# Mutating a nanobody against a plant peptidyl-prolyl isomerase

The target was a peptidyl-prolyl cis-trans isomerase from a flowering plant (Mesangiospermae).

Target sequence: MPSSSSRSGAGGDKVKASHILIKHQESRRKFSWKDPEGRVISNTTKEAAVSQLKSIREDIVSGKAKFQDIAATHSHCSSAKRGGDLGSFGKGQMQKPFEEATFALKVGEISDIVETESGVHIILRTA

Starting nanobody, numbered sequentially: ELQLVESGGGLVQAGGSLTVSCAASGRTSGIYASGWSRQAPGKERELVAVIWSDGITYYADTVKGRFTISRDNAKNTLYLQMNSLKPEDTAMYYCAARRSRIADFDYWGQGTQVTVSG

In silico complex, binder last:
């Protein structure tokens, strides 16, 4: 049997990823480390959050910005404090839309916009 | 479900030290990250320190070098050791935890008051 975790569909497969989360007025919790009272989040439509994140994605993909730097300054998840790094995780550990998007990425690839109950994300798979 | 209860707050002189604790009970497995936030009167809540399940830590610039976050998994207890305390550290200190990797903290305690005088 394989000595690596390359087998498709096998239990124990793990990925490593970073993300940027932008919350909006429809997020389950309308506050974060960056907006503790939720004043900005509560006045941000989902459409505005998606638009912001698309602009961020374009800056990163074009090389104008680094993913980790934007995560540290813009992400509403406390993983911003470690450059957006979520560490390694397997299936069953994340909200389903996030999990599915991450496992579909190649290493080094950045996802399209992913919606979860937490807000909108872009995901960078790092392993 | 996961419940968090802080303790150890009190009155301390400037330059002194204090440790606050956070006891976790209920469903304590699967915690991805734990941390401390604080809120001074009239100010927004500030994230002070975080410890992730892989042992990496974060500290706000306002406390770096003076505060140490740690946890005792056997006791399900999170600690914040606060040294060289300043009047500016006066606040309600809240313990927080999360199971989700992609959302911010979901579970919060009621807080413990730390008052630094002099």
């Amino acid at each position: 049997m394989p000595s690596s975790s390359s087998r498709s569909g096998a239990g124990g497969d793990k990925v490593k990823a970073s993300h940027i989360l932008i919350k909006h007025q429809e997020s389950r919790r309308k506050f974060s480390w960056k907006d503790p009272e939720g004043r900005v989040i509560s006045n941000t439509t989902k459409e505005a959050a998606v638009s912001q994140l698309k602009s961020i994605r374009e800056d990163i993909v074009s090389g104008k910005a680094k993913f980790q730097d934007i995560a540290a300054t813009h992400s509403h998840c406390s993983s911003a404090k470690r450059g957006g790094d979520l560490g390694s995780f397997g299936k069953g550990q994340m909200q389903k839309p996030f999990e599915e998007a991450t496992f579909a990425l190649k290493v080094g690839e950045i996802s399209d916009i992913v919606e979860t109950e937490s807000g909108v994300h872009i995901i960078l798979r790092t392993a | 479900e996961l419940q968090l209860v802080e303790s150890g707050g009190g009155l301390v002189q400037a330059g002194g030290s204090l440790t606050v604790s956070c006891a976790a009970s209920g469903r304590t497995s699967g915690i991805y990250a734990s941390g401390w936030s604080r809120q001074a009167p009239g100010k927004e809540r500030e994230l002070v320190a975080v410890i992730w399940s892989d042992g990496i830590t974060y500290y706000a610039d306002t406390v770096k070098g003076r505060f140490t976050i740690s946890r005792d998994n056997a006791k399900n207890t999170l600690y914040l050791q606060m040294n060289s305390l300043k009047p500016e550290d006066t606040a309600m200190y809240y313990c927080a935890a999360r199971r989700s990797r992609i959302a911010d903290f979901d579970y919060w305690g009621q807080g413990t008051q730390v008052t630094v005088s002099g």

All structures and outcomes here were computed rather than measured, so real binding may differ.

## Round 1: Ser100 to Asp

Mutating Ser100 to Asp in the binder's CDR3 was predicted to be advantageous. Serine had only grazed target Gln95, whereas aspartate hydrogen-bonded to it, probably helped by its longer reach. The mutation was kept.

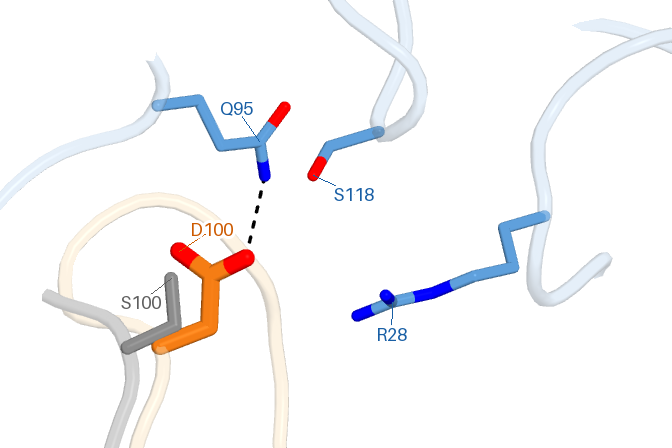
Ser100 to Asp near target Arg28, Gln95 and Ser118, with the old side chain gray, the new one orange and target residues blue. In every panel, a dashed line is a polar contact in that particular model; the discussion ignores those that don't recur across predictions.

## Round 2: Asp104 to Tyr

With Asp104 to Tyr in CDR3, the nanobody was predicted to bind far worse than the best design so far. Aspartate had rested against target Ser32 and hydrogen-bonded to the backbone of target Trp33. The variant could not be placed reliably, leaving the cause unclear, and was dropped.

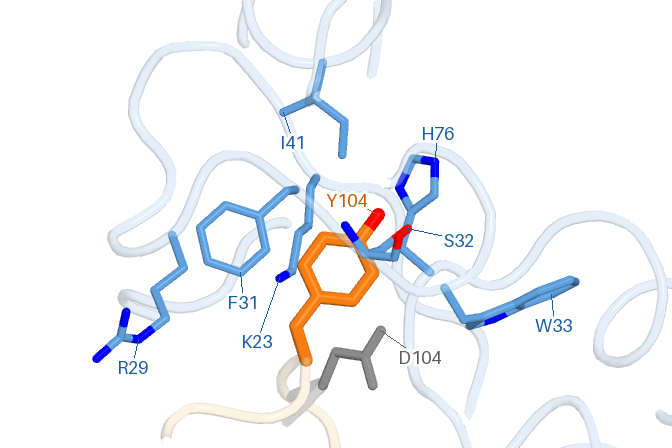
Asp104 to Tyr, laid onto the earlier pose beside target Phe31, Ser32 and Trp33.

## Round 3: Tyr32 to Val, Arg101 to Val and Asp104 to Gln

Combining Tyr32 to Val in CDR1 with Arg101 to Val and Asp104 to Gln in CDR3 had a strongly negative predicted effect. All three original residues had hydrogen-bonded to the target's backbone: Tyr32 at Leu86, Arg101 at Leu86 and Ser88, and Asp104 at Trp33. Valine side chains cannot make such bonds, but no single mutation could be blamed. The variant lacked a dependable pose and was discarded.

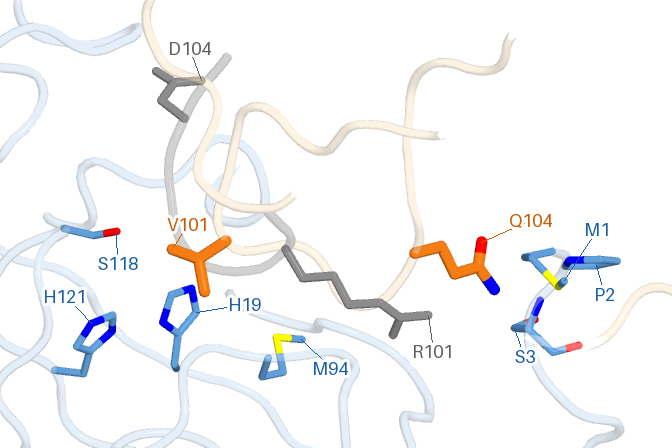
Arg101 to Val and Asp104 to Gln, with target His19, Met94, Ser118 and His121.

## Round 4: Ala103 to Asp

The predicted effect of Ala103 to Asp in CDR3 was positive, and it was carried forward. Alanine had made little contact, while aspartate formed salt bridges with target Lys23, Arg28 and Arg29 and a hydrogen bond to target Ser118. Placing a carboxylate in this basic cluster apparently outweighed binder Asp106 losing its bonds to the two arginines.

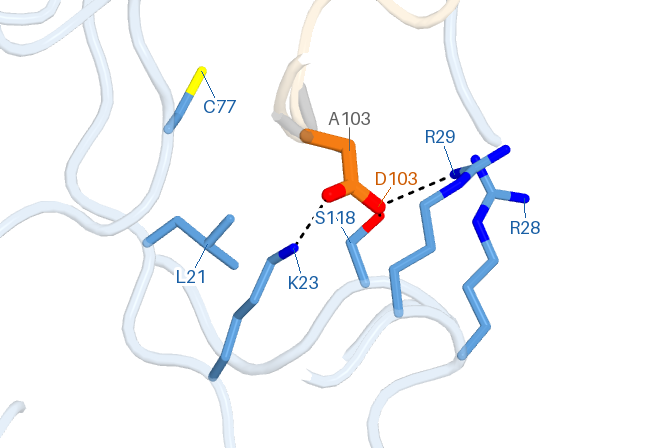
Ala103 to Asp among target Lys23, Arg28, Arg29 and Ser118.

## Round 5: Gly30 to Ser and Trp52 to Phe

A variant with Gly30 to Ser in CDR1 and Trp52 to Phe in CDR2 was predicted to bind more tightly, so both stayed. Position 30 made no consistent contact either way. Tryptophan had leaned on target Arg82, and the smaller phenylalanine also reached target Ser78 and Ser79. That suggested a better fit, though neither mutation was tested alone. Binder Tyr32 and Ile102 both lost contact with target Leu86.

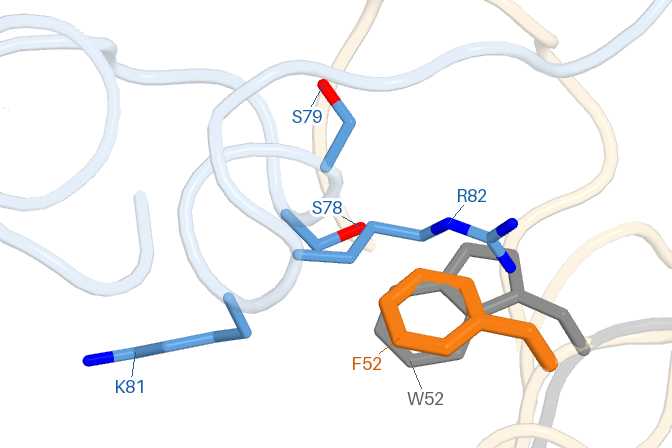
Trp52 to Phe beside target Ser78, Ser79, Lys81 and Arg82.

## Round 6: Ile102 to Asp and Asp103 to Leu

Together, Ile102 to Asp and Asp103 to Leu in CDR3 were predicted to be severely damaging and were rejected. Isoleucine had filled a largely hydrophobic pocket formed by target His19, Met94, Gln95, Phe98 and His121. No reliable complex emerged, plausibly because the pair offered a charge to that pocket and a nonpolar group to the basic cluster.

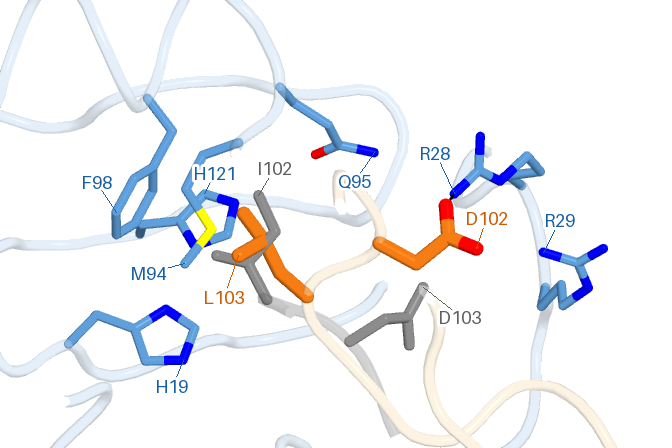
Ile102 to Asp and Asp103 to Leu, with target His19, Arg29, Met94 and Phe98.

## Round 7: Tyr32 to Trp and Asp104 to Tyr

Pairing Tyr32 to Trp with Asp104 to Tyr was predicted to be advantageous, giving a new best design so far. Tyr32 had no stable contact by then, whereas tryptophan lay against target Arg82 and Leu86. Tyr104 gave up aspartate's backbone hydrogen bonds but kept the packing on target Ser32, Trp33 and Ser78 and added Phe31. Elsewhere, binder Ile102 regained target Leu86, while binder Tyr58, Arg98 and Asp100 each lost a polar interaction.

The same tyrosine had fared badly in round 2, so its value seemingly depended on Trp32 or the mutations kept in between.

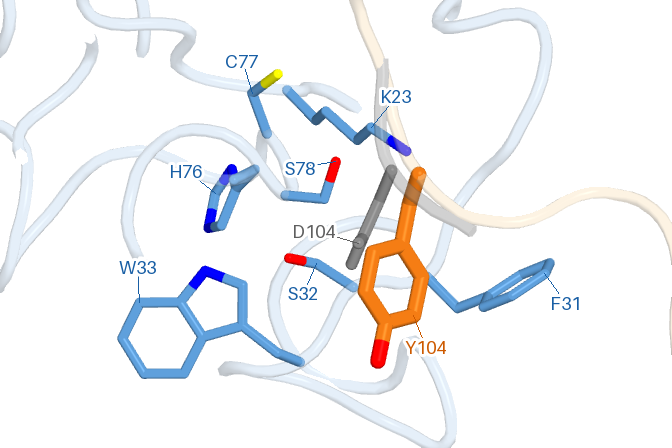
Asp104 to Tyr beside target Phe31, Ser32, Trp33 and Ser78.

## Round 8: Ile56 to Val, Tyr58 to Asn and Arg98 to Ser

With Ile56 to Val and Tyr58 to Asn in CDR2, plus Arg98 to Ser in CDR3, the design was predicted to bind better. Valine preserved the contact with target Arg82, and asparagine added a hydrogen bond to the backbone of target Lys81. Serine removed a positive charge close to target Arg29, probably easing repulsion. Binder Glu44 also regained a salt bridge with target Arg39. All three mutations were kept, their separate contributions unknown.

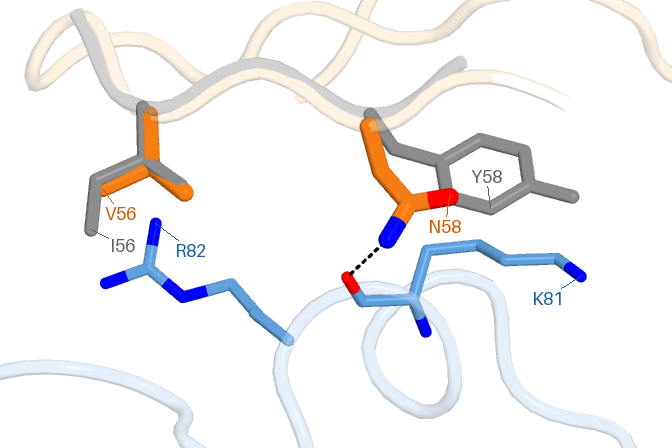
Ile56 to Val and Tyr58 to Asn near target Lys81 and Arg82.

## Round 9: Ala33 to Gly

Ala33 to Gly in CDR1 had a large negative predicted effect, so alanine stayed. A faint contact with target Ser78 disappeared, as did the salt bridge from binder Glu44 to target Arg39. These losses hardly explained so large a drop, though glycine may have loosened the loop.

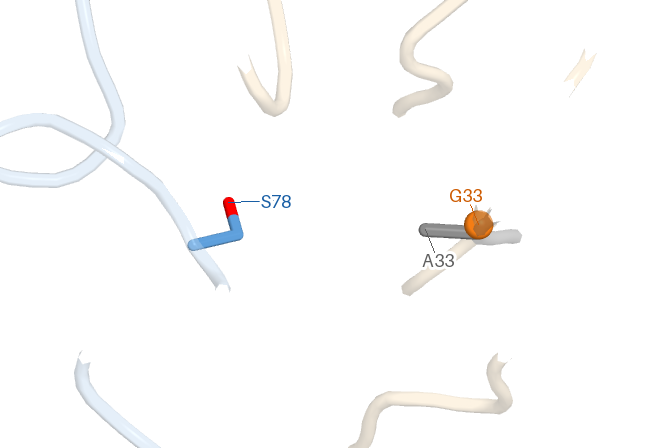
Ala33 to Gly near target Ser78.

## Round 10: Asp103 to Thr

Changing Asp103 to Thr was predicted to be highly damaging. Aspartate had paired with target Lys23 and Arg29 and hydrogen-bonded to target Ser118. Neutral threonine cannot form salt bridges, which may explain why no convincing pose was found. Aspartate was retained.

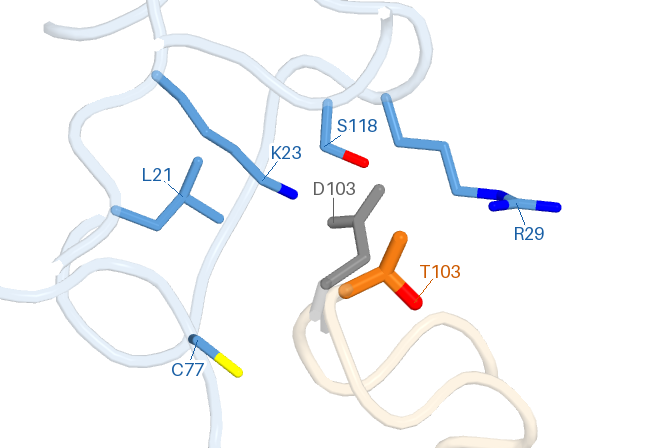
Asp103 to Thr with target Lys23, Arg29 and Ser118.

## Round 11: Asp54 to Tyr

The CDR2 variant Asp54 to Tyr was predicted to bind much more weakly and was set aside. Tyrosine found no lasting contact to replace the salt bridge with target Arg82. Binder Trp32 also lost that arginine, suggesting the aspartate had helped hold it in place.

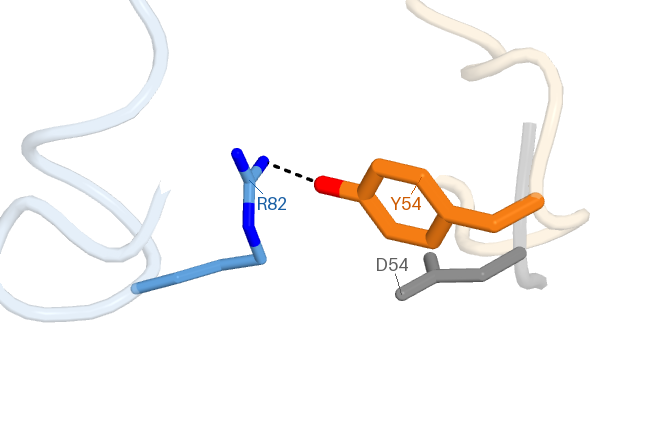
Asp54 to Tyr near target Arg82.

## Round 12: Phe52 to Asp

For Phe52 to Asp, the predicted effect was strongly negative, and phenylalanine remained. Its ring had covered target Ser78, Ser79, Lys81 and Arg82, while the variant had no trustworthy placement. Despite the nearby positive charges, this spot seemed to need packing surface more than another acid.

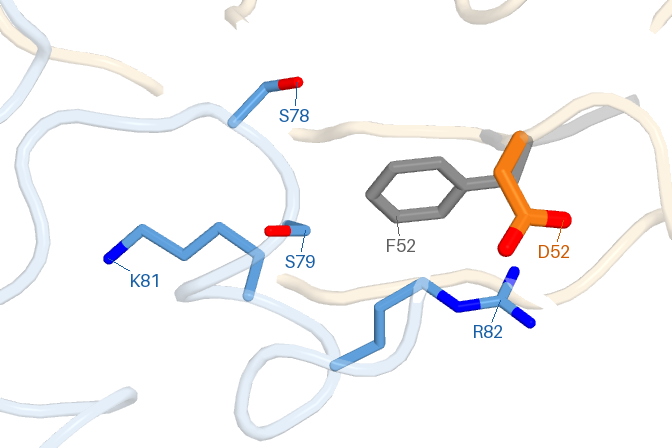
Phe52 to Asp, laid onto the earlier pose beside target Ser78, Ser79, Lys81 and Arg82.

## Round 13: Phe52 to Trp and Tyr104 to Asp

Reverting Phe52 to Trp and Tyr104 to Asp was predicted to be very damaging. Tryptophan missed target Ser78 and Ser79, and aspartate traded packing on target Phe31, Trp33 and Ser78 for its old hydrogen bond to the Trp33 backbone. Lost packing at either position could have been responsible, and neither reversion was kept.

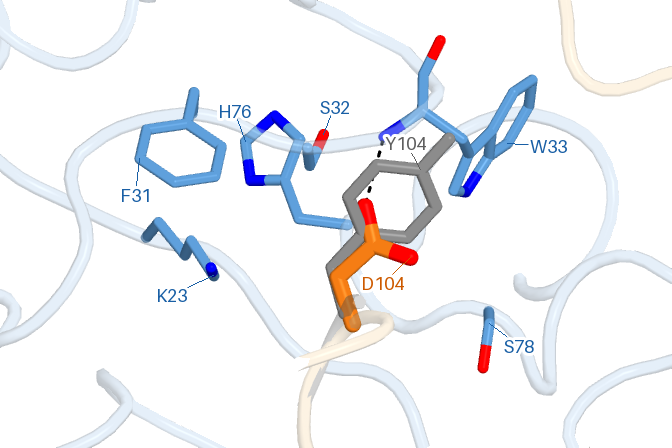
Tyr104 to Asp beside target Phe31, Ser32 and Trp33.

## Round 14: Phe52 to Gln and Ile102 to Leu

A design carrying Phe52 to Gln and Ile102 to Leu was predicted to bind far worse and was abandoned. It removed the ring beside target Arg82 and reshaped the side chain in the hydrophobic pocket. With no reliable pose, this round alone could not separate the two effects.

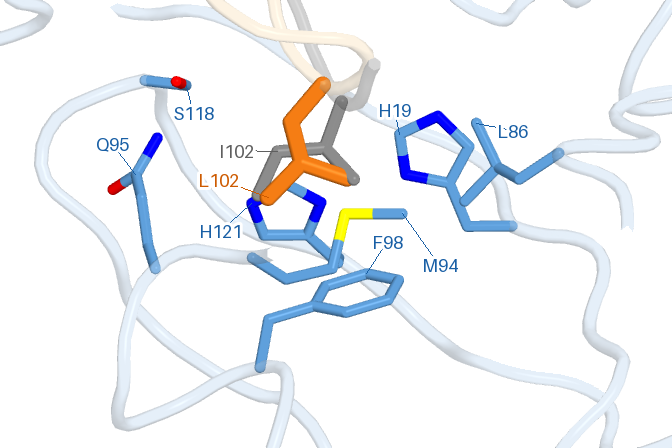
Ile102 to Leu with target His19, Leu86, Met94 and Phe98.

## Round 15: Val56 to Asp and Asn58 to Gln

Val56 to Asp with Asn58 to Gln had a sharply negative predicted effect, so neither was adopted. Aspartate replaced packing on target Arg82 with a salt bridge, possibly redundant beside binder Asp54. The longer glutamine still touched target Lys81 but lost the backbone hydrogen bond, and binder Phe52 lost that lysine too.

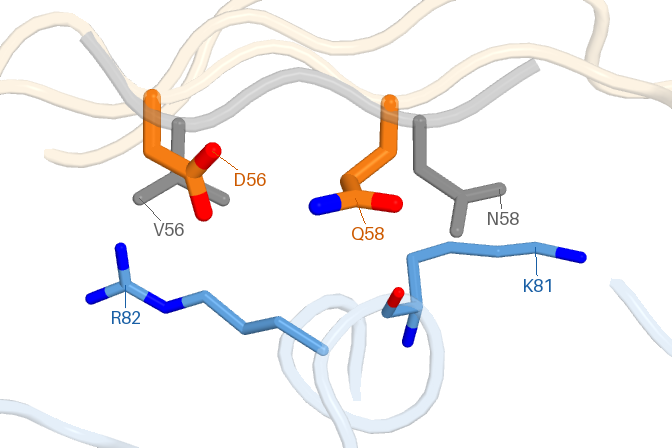
Val56 to Asp and Asn58 to Gln near target Lys81 and Arg82.

## Round 16: Asp106 to Glu

Asp106 to Glu in CDR3 was predicted to be tolerated, with no clear gain, and was not kept. Glutamate still lay against target Arg29 but lacked the salt bridge, suggesting that this bridge mattered little.

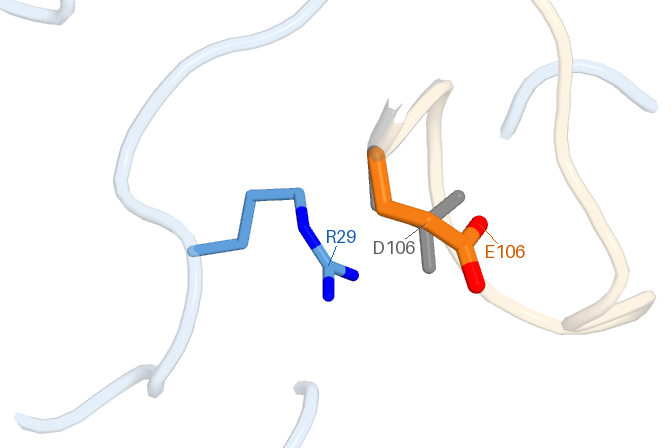
Asp106 to Glu beside target Arg29.

## Round 17: Ile102 to Leu and Asp106 to Pro

With Ile102 to Leu and Asp106 to Pro, predicted binding was about the same, and the best design so far stood. Leucine kept the pocket contacts except target His121, and proline touched target Arg29 without a salt bridge. Since leucine was acceptable here, Phe52 to Gln became the likelier cause of the drop in round 14.

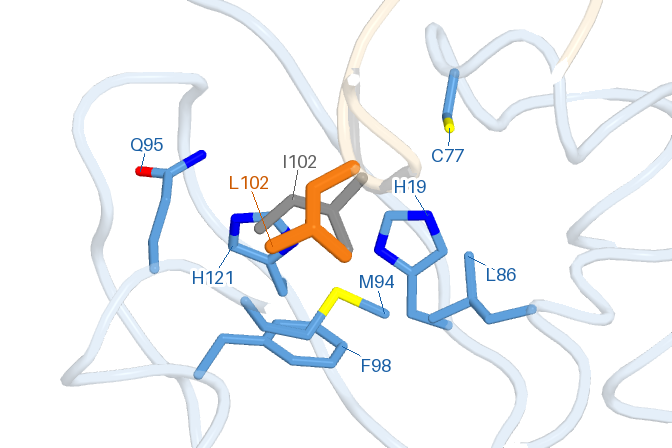
Ile102 to Leu among target Leu86, Met94, Phe98 and His121.

## Round 18: Asp103 to Tyr and Phe105 to Leu

The CDR3 pair Asp103 to Tyr and Phe105 to Leu was predicted to be severely damaging and was discarded. Phe105 had only brushed target Arg29 and Phe31, whereas Asp103 had engaged the basic cluster. As with every replacement of that aspartate, no credible pose emerged, pointing to the lost charge without clearing Leu105.

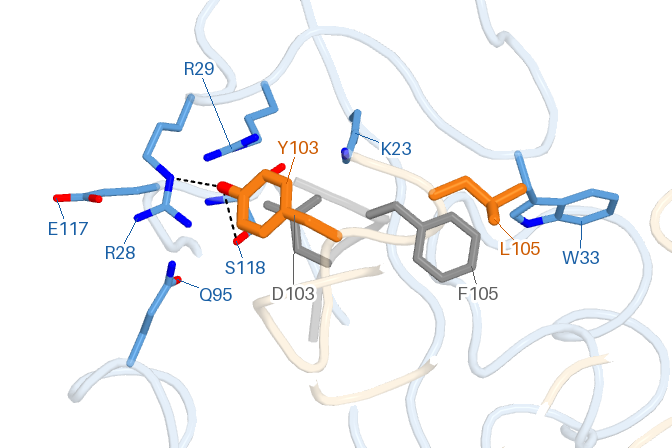
Asp103 to Tyr and Phe105 to Leu with target Lys23, Arg28, Arg29 and Ser118.

## The final design and what the predictions favored

The best design overall came from round 8 and was predicted to bind far better than the start. It carried Gly30 to Ser, Tyr32 to Trp, Trp52 to Phe, Ile56 to Val, Tyr58 to Asn, Arg98 to Ser, Ser100 to Asp, Ala103 to Asp and Asp104 to Tyr.

Final sequence: ELQLVESGGGLVQAGGSLTVSCAASGRTSSIWASGWSRQAPGKERELVAVIFSDGVTNYADTVKGRFTISRDNAKNTLYLQMNSLKPEDTAMYYCAASRDRIDYFDYWGQGTQVTVSG

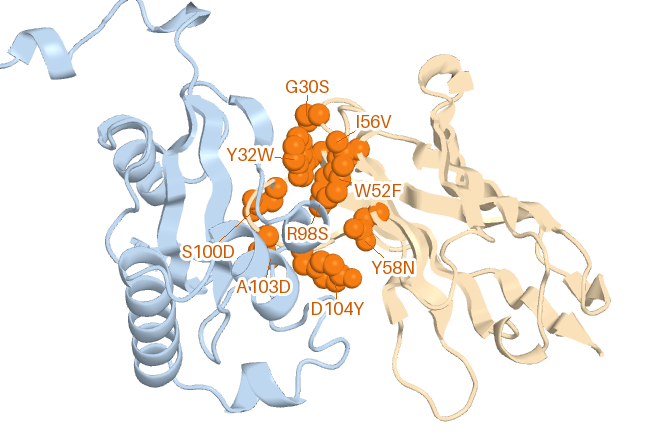
The final complex, with the target pale blue, the binder pale orange and the mutated side chains as orange spheres.

In CDR3, the predictions favored an aliphatic residue at 102 for the pocket around target Met94 and Phe98, next to an aspartate at 103 for target Lys23 and Arg29. Binder Asp100 and Arg101 supplied hydrogen bonds, and position 106 was forgiving. Tyr104 suited target Phe31 and Trp33, but only in the later design containing binder Trp32.

Around target Lys81 and Arg82, the preferred binder residues were phenylalanine at 52 for packing, aspartate at 54 for a salt bridge, and the compact pair Val56 and Asn58. The predictions argued against removing the acids at 54 or 103, putting polar residues at 52 or glycine at 33, and, less certainly, placing a charge at 102 or a positive residue at 98.